Client: What is the target, and where is its site?

Consultant: It is an HMA domain-containing protein from Archaeoglobales, possibly just one domain of it. The site spans two helical stretches and adjoining loops. Every structure and binding outcome here is computed, not measured.

Client: The target sequence is: MKVRLELSGLSCGGCIGVVKATLENAGAKVEKITLKEVEIEIEGDVEKYLKAIKEVGYDAKLKGKS

The starting antibody Fv is: VH: EVQLVESGGGLVQPGGSLRLSCAASGFTVSDYIMHWVRQAPGKGLEWVAYILTIVGIIYYADSVKGRFTISADTSKNTAYLQMNSLRAEDTAVYYCARALGPKGHNPGVFAYWGQGTLVTVSS VL: DIQMTQSPSSLSASVGDRVTITCRASQSIGNDLAWYQQKPGKAPKLLIYSASTLQSGVPSRFSGSRSGTDFTLTISSLQPEDFATYYCQQPYDSKRLTFGQGTKVEIK

Folding the sequences together gives this model.
Amino acid sequence: MKVRLELSGLSCGGCIGVVKATLENAGAKVEKITLKEVEIEIEGDVEKYLKAIKEVGYDAKLKGKS
Amino acid sequence: EVQLVESGGGLVQPGGSLRLSCAASGFTVSDYIMHWVRQAPGKGLEWVAYILTIVGIIYYADSVKGRFTISADTSKNTAYLQMNSLRAEDTAVYYCARALGPKGHNPGVFAYWGQGTLVTVSS
Amino acid sequence: DIQMTQSPSSLSASVGDRVTITCRASQSIGNDLAWYQQKPGKAPKLLIYSASTLQSGVPSRFSGSRSGTDFTLTISSLQPEDFATYYCQQPYDSKRLTFGQGTKVEIK
Repeated sequence: MKVRLELSGLSCGGCIGVVKATLENAGAKVEKITLKEVEIEIEGDVEKYLKAIKEVGYDAKLKGKS
Repeated sequence: EVQLVESGGGLVQPGGSLRLSCAASGFTVSDYIMHWVRQAPGKGLEWVAYILTIVGIIYYADSVKGRFTISADTSKNTAYLQMNSLRAEDTAVYYCARALGPKGHNPGVFAYWGQGTLVTVSS
Repeated sequence: DIQMTQSPSSLSASVGDRVTITCRASQSIGNDLAWYQQKPGKAPKLLIYSASTLQSGVPSRFSGSRSGTDFTLTISSLQPEDFATYYCQQPYDSKRLTFGQGTKVEIK
């Protein structure tokens, strides 16, 4: 299942790298990431990934599923 | 006050192993990205590895992948660098450094540094 | 890897001089650039991050700027304690952090 998450609090390339690594460690396949948005392929509940992003100091909201 | 104290450096033969320690105070190690940076005698700075323990993120420079392991022990507030299969080119002062921001913020900006520990790899 | 090329490798200057050190990134890194000062036998000290933001406690005679992939550290009036080696460093690539080769500022 592909989902899009809105990101907030990112201001740098290194910050993108931390968010990407966090999502991959949680089991997501990261398709595309920018300062404002990430698209991931996941199995199961999106809440796991939202919580992981918040744990590393950023915020995320579900934008859509496909 | 933030302080970082490295220890465990010394003389070792090629192929040997050493474990470096970075004792931290004034902050909790798991709340920040911790780095190792080295400097060969008379040379520039080279980043070695980093860890963010809260989510298990670890990266290594290509020059040390497969030989070095970064870790942290939150109960001792200490980061470690296990160095195996040491080579002459690993001879350097090893610094531990903390990122400027907490968690994932400013992940590669080295705001606080220890005074370093010398590793000499020689026959 | 993102290569950071510093210029010059060394310079000689007198107290009171305006000193400029440049650093070029091999690709776009936005404002993700830090400057460090290192004195002999000491650990590096963070001076500037995000290209132009002074770290707390750093004297205002230090400044940083960016034009594209070219970054500049300026010391407006060199002081005796500023004779040191200066490094730029990119934190843009979280997997492969890299430094410039260093610029040694020596007394004339």

Consultant: Numbering is sequential along each chain. Antibody residues are marked VH or VL; the rest are the target's.

Client: Any binding benefit from VH isoleucine 54 to tyrosine with VH valine 55 to serine?

Consultant: None. The pair is a predicted liability. VH Tyr54 rests against Glu55, which isoleucine only grazes. VH Ser55 keeps the backbone hydrogen bond to Asn25 but loses Val56, and that lost hydrophobic contact may outweigh the gain. The starting design remains the incumbent, the best so far.

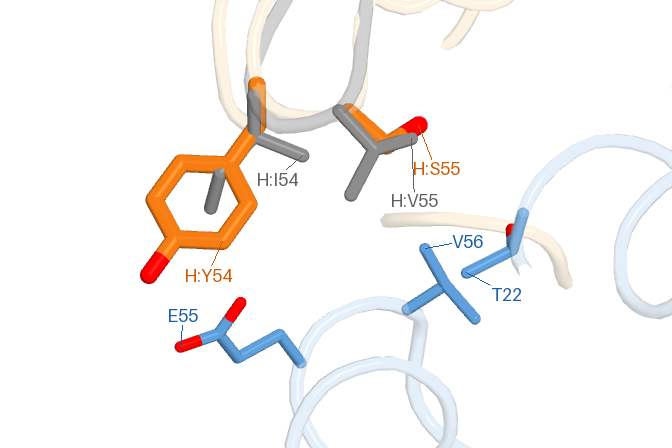
VH isoleucine 54 to tyrosine and valine 55 to serine, with old side chains gray, new ones orange, and target Thr22, Glu55 and Val56 blue. Only one of the repeated predictions is pictured each time, with dashes for its possible hydrogen bonds; the description keeps to bonds found in a majority of the models.

Client: Tell me if VH valine 55 to isoleucine with VL tyrosine 92 to leucine compromises binding.

Consultant: Yes, predicted binding is compromised. VH Ile55 adds contact with Thr22, while VL Leu92 stays against Gly13 but loses the backbone hydrogen bond to Gly14. Either substitution could be responsible.

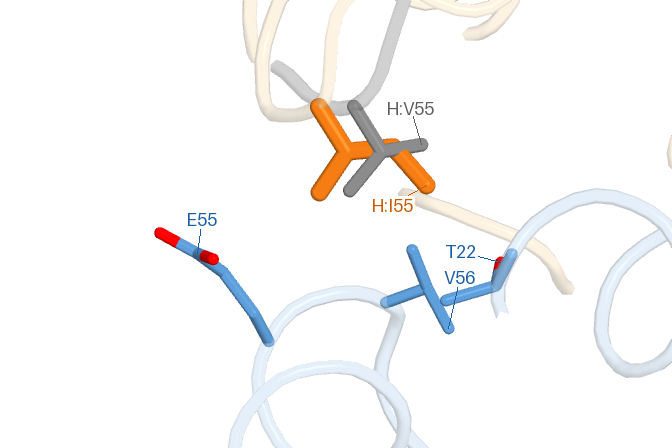
VH valine 55 to isoleucine, with target Thr22, Glu55 and Val56.

Client: Is it true that VH isoleucine 57 to threonine with VL tyrosine 92 to arginine would leave binding unaffected?

Consultant: No, binding is expected to drop. VH Thr57 still meets Ala21 but trades packing against Thr22 for a hydrogen bond. VL Arg92 preserves tyrosine's contacts, yet VL Asp32 loses Cys12. The new bond may not repay the lost packing.

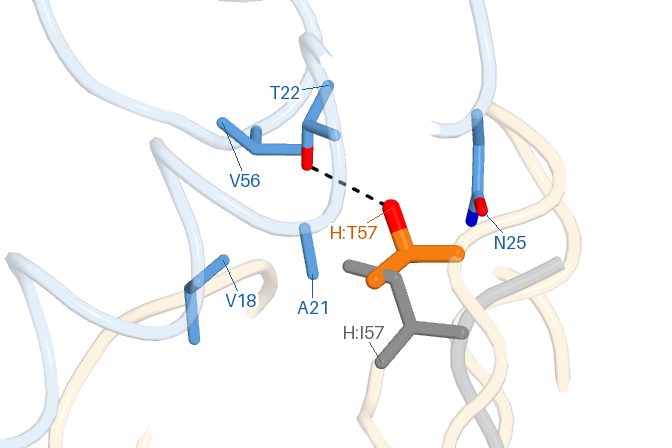
VH isoleucine 57 to threonine, with target Ala21, Thr22 and Asn25.

Client: Any benefit from VH lysine 103 to isoleucine?

Consultant: None. It's a large predicted liability. Both side chains lie against Val56, but in the mutant VH Gly104 loses its backbone hydrogen bond to Val56, and VH His105 stops packing against Gly57 and Tyr58. Isoleucine branches close to the backbone, which may distort this CDR-H3 loop.

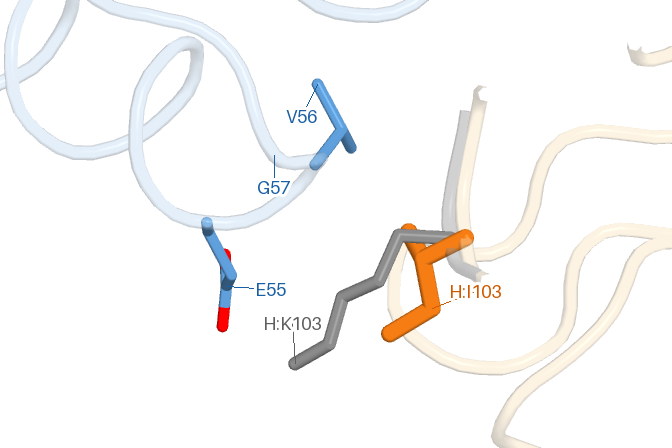
VH lysine 103 to isoleucine, with target Glu55, Val56 and Gly57.

Client: Tell me if VH histidine 105 to lysine with VL proline 91 to glycine compromises binding.

Consultant: It doesn't; it strengthens predicted binding, and this mutant becomes the incumbent. Like histidine, VH Lys105 bonds to the Gly57 backbone and lies against Gly57 and Tyr58. VL position 91 still only brushes Gly14. The gains come elsewhere: VH Val55 reaches Glu55, VH Pro107 reaches Cys15, and VL Asp32 bonds to the Gly14 backbone. The loops may settle better, though neither substitution can take sole credit.

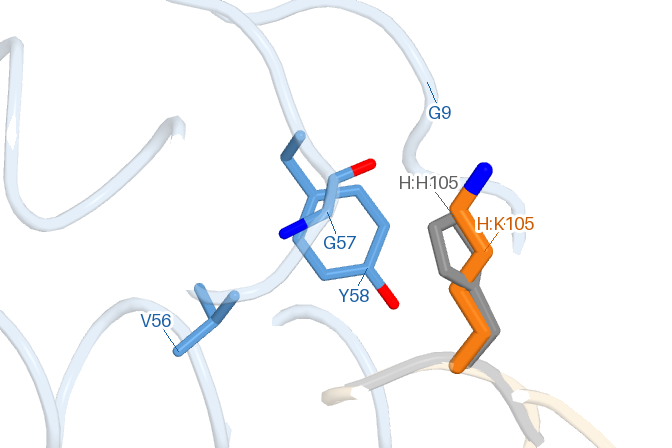
VH histidine 105 to lysine, with target Val56, Gly57 and Tyr58.

Client: Would VL aspartate 32 to asparagine with VL serine 94 to glycine leave binding unaffected?

Consultant: No, modelled binding falls sharply. VL Asn32 keeps Cys12 but loses the hydrogen bonds to the Gly13 and Gly14 backbone, whose amides plausibly prefer a carboxylate. VL Gly94 gives up serine's faint contacts, and VH Ile54 and VH Val55 both lose Glu55.

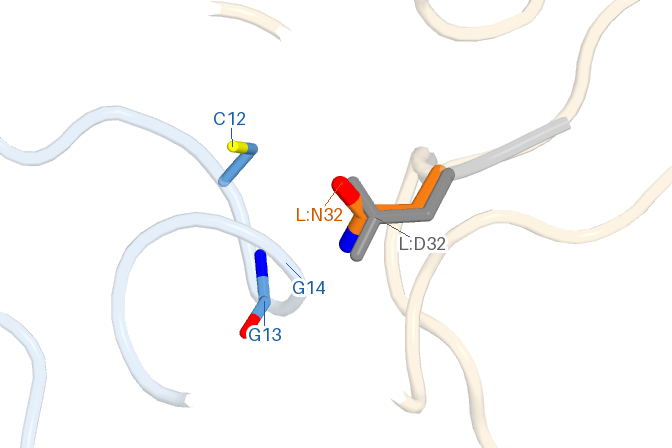
VL aspartate 32 to asparagine, with target Cys12, Gly13 and Gly14.

Client: Any benefit from VH tyrosine 59 to methionine with VL tyrosine 92 to asparagine?

Consultant: Yes, a predicted benefit, and both join the incumbent. The contacts don't explain it. Where the tyrosines sit against Ala21 and Gly13 respectively, their replacements only skim the surface, and VL Asp32 loses its bond to Gly14.

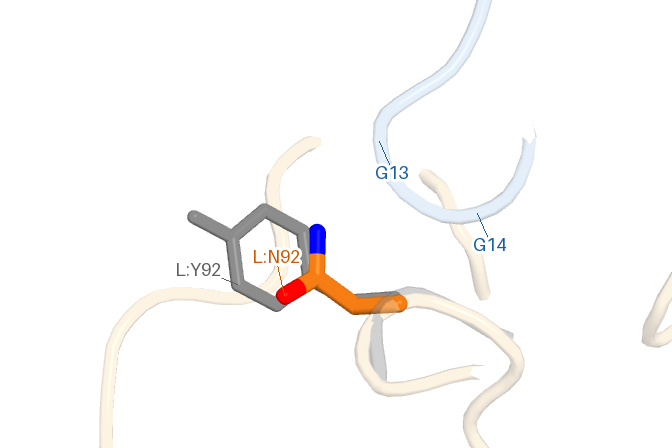
VL tyrosine 92 to asparagine, with target Gly13 and Gly14.

Client: Tell me if VH glycine 56 to asparagine with VL serine 94 to glutamate compromises binding.

Consultant: No, predicted binding is intact, at about the same level. Two glancing contacts firm up: VH Asn56 makes a backbone hydrogen bond to Asn25, and VL Glu94 settles against Gly17. With no net gain, the incumbent stays.

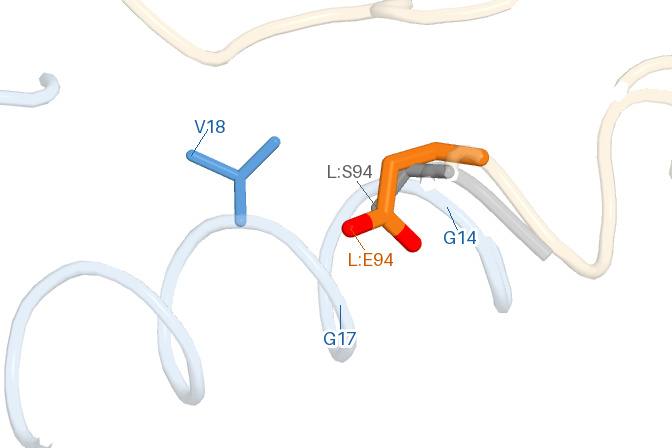
VL serine 94 to glutamate, with target Gly14, Gly17 and Val18.

Client: Is it true that VH proline 107 to serine with VL glycine 91 to glutamine would leave binding unaffected?

Consultant: No, computed binding drops steeply. The proline ring covers Gly14, Cys15 and Val18, whereas VH Ser107 hardly reaches Gly14 and Val18. VL Gln91, like glycine, just grazes Gly14. Lost nonpolar packing is a plausible cause, though glutamine may contribute.

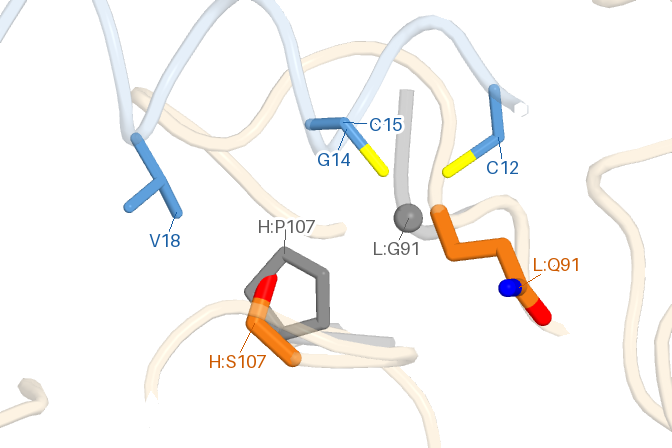
VH proline 107 to serine and VL glycine 91 to glutamine, with target Gly14, Cys15 and Val18.

Client: Any benefit from VL lysine 95 to aspartate?

Consultant: Yes, a predicted benefit, making this mutant the incumbent. The lysine sits near the target's Lys20, another positive charge. VL Asp95 has no stable target contact, so relief of repulsion is a likely reason. VL Ser94 also gains a hydrogen bond to the Gly14 backbone.

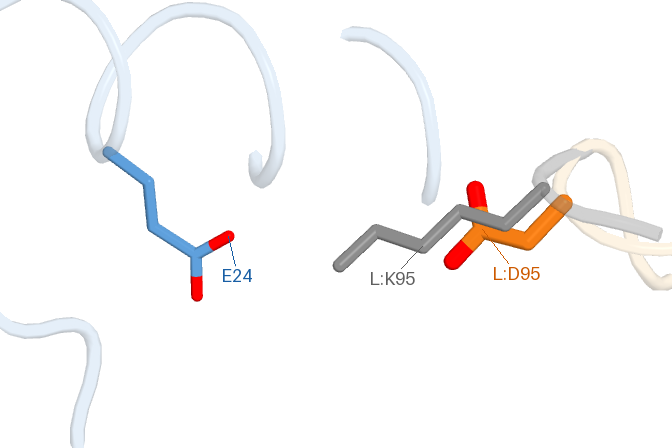
VL lysine 95 to aspartate, with target Glu24.

Client: Tell me if VH leucine 52 to methionine with VH valine 55 to isoleucine compromises binding.

Consultant: Yes, modelled binding weakens. VH Met52 meets Val56 more fully than leucine does, but VH Ile55 loses Glu55 while keeping Thr22, Asn25 and Val56. Valine may fit better, although isoleucine again comes with a second substitution.

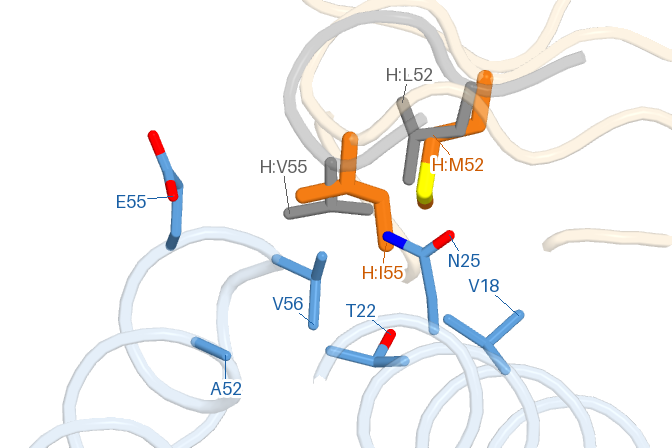
VH leucine 52 to methionine and valine 55 to isoleucine, with target Thr22, Glu55 and Val56.

Client: Would VH lysine 103 to glycine leave binding unaffected?

Consultant: No, binding is predicted to drop. Glycine scarcely reaches Val56, and VH Ile54 loses Glu55. Together with isoleucine's larger penalty at VH position 103, this suggests a need for lysine's long, unbranched chain, or perhaps its charge.

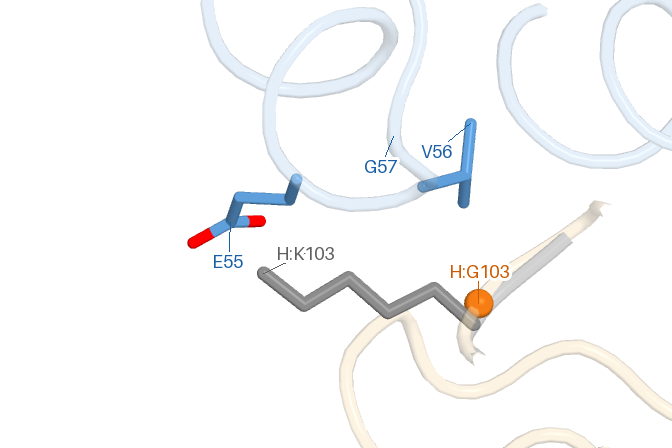
VH lysine 103 to glycine, with target Glu55, Val56 and Gly57.

Client: Any benefit from VH isoleucine 33 to leucine with VH glycine 56 to methionine?

Consultant: No benefit, no harm is the prediction, so neither is kept. VH Leu33 turns a marginal contact with Val18 into packing, and VH Met56 adds a backbone hydrogen bond to Asn25. Extra contacts alone evidently don't ensure improvement.

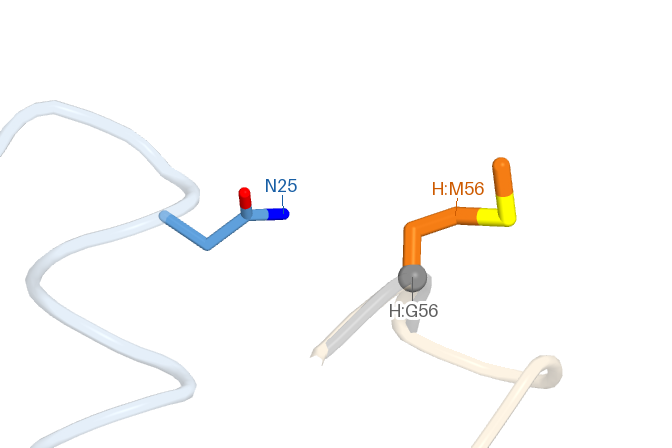
VH glycine 56 to methionine, with target Asn25.

Client: Tell me if VH valine 55 to tyrosine with VH glycine 104 to isoleucine compromises binding.

Consultant: Yes, predicted binding is severely compromised. In the incumbent, VH Val55 nestles among Thr22, Glu55 and Val56, while the VH Gly104 backbone bonds to Val56 and Tyr58. Added bulk may crowd either spot, but the mutant's placement is too uncertain to assign contacts.

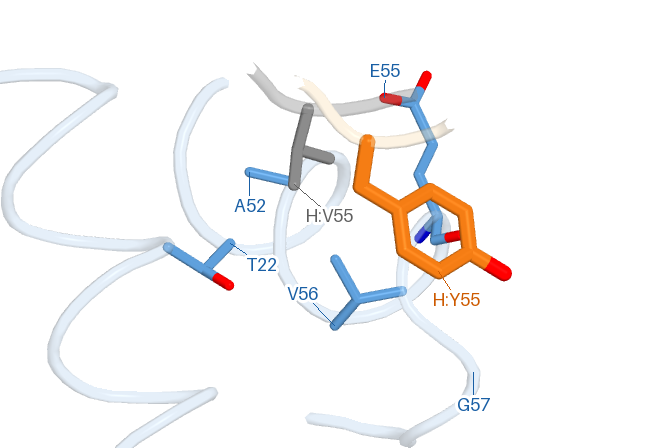
VH valine 55 to tyrosine, with target Thr22, Glu55 and Val56.

Client: Is it true that VH isoleucine 57 to tyrosine with VH proline 107 to isoleucine would leave binding unaffected?

Consultant: No, a large drop is expected. VH Tyr57 keeps Ala21 but exchanges Asn25 for Gly17 and Val18, and VH Ile107 retains only Gly14. The antibody shifts on the target, with VH Ile54 losing Glu55 and VH Val55 losing both Glu55 and Val56. Either larger side chain might disturb the fit.

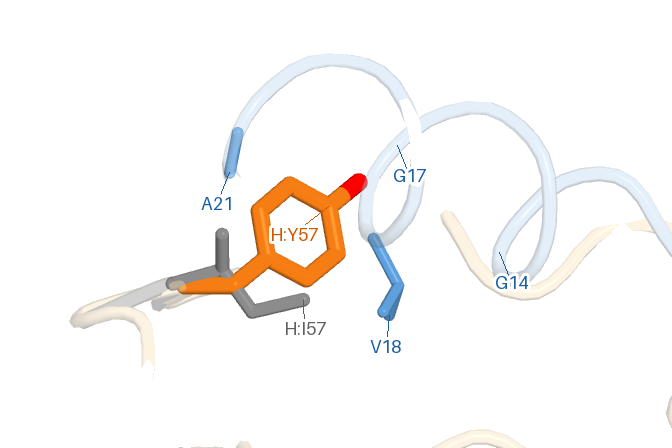
VH isoleucine 57 to tyrosine, with the old binder laid onto the new pose beside target Gly17, Val18 and Ala21.

Client: Which design is best overall?

Consultant: The one combining VH Met59 and VH Lys105 with VL Gly91, VL Asn92 and VL Asp95. It is predicted to bind far better than the start, with a confidently modelled interface.

Its sequence is: VH: EVQLVESGGGLVQPGGSLRLSCAASGFTVSDYIMHWVRQAPGKGLEWVAYILTIVGIIMYADSVKGRFTISADTSKNTAYLQMNSLRAEDTAVYYCARALGPKGKNPGVFAYWGQGTLVTVSS VL: DIQMTQSPSSLSASVGDRVTITCRASQSIGNDLAWYQQKPGKAPKLLIYSASTLQSGVPSRFSGSRSGTDFTLTISSLQPEDFATYYCQQGNDSDRLTFGQGTKVEIK

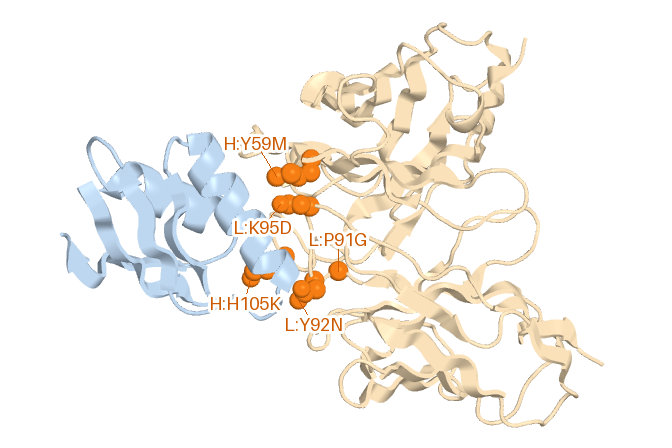
The final complex, with the target pale blue, the binder pale orange and side chains that differ from the start as orange spheres.

Client: What does this target want from a binder?

Consultant: The predictions favor compact nonpolar side chains against the helices: VH Val55 at Thr22, Glu55 and Val56, VH Ile57 at Ala21, and VH Pro107 over Gly14, Cys15 and Val18. Along Val56 to Tyr58, they favor backbone hydrogen bonds from VH Gly104, flanked by the long side chains of VH Lys103 and VH Lys105. Around Cys12 to Gly14, they favor small or polar partners: VL Asp32 bonds to the Gly13 backbone, while VL Ser94 and the backbones of VL Gly91 and VL Asn92 bond to Gly14.

They argue against a positive charge at VL position 95 near Lys20, and against isoleucine or glycine at VH position 103. Less certainly, since the evidence comes from paired substitutions, they also discourage replacing VH Val55, VH Ile57, VH Gly104, VH Pro107 or VL Asp32.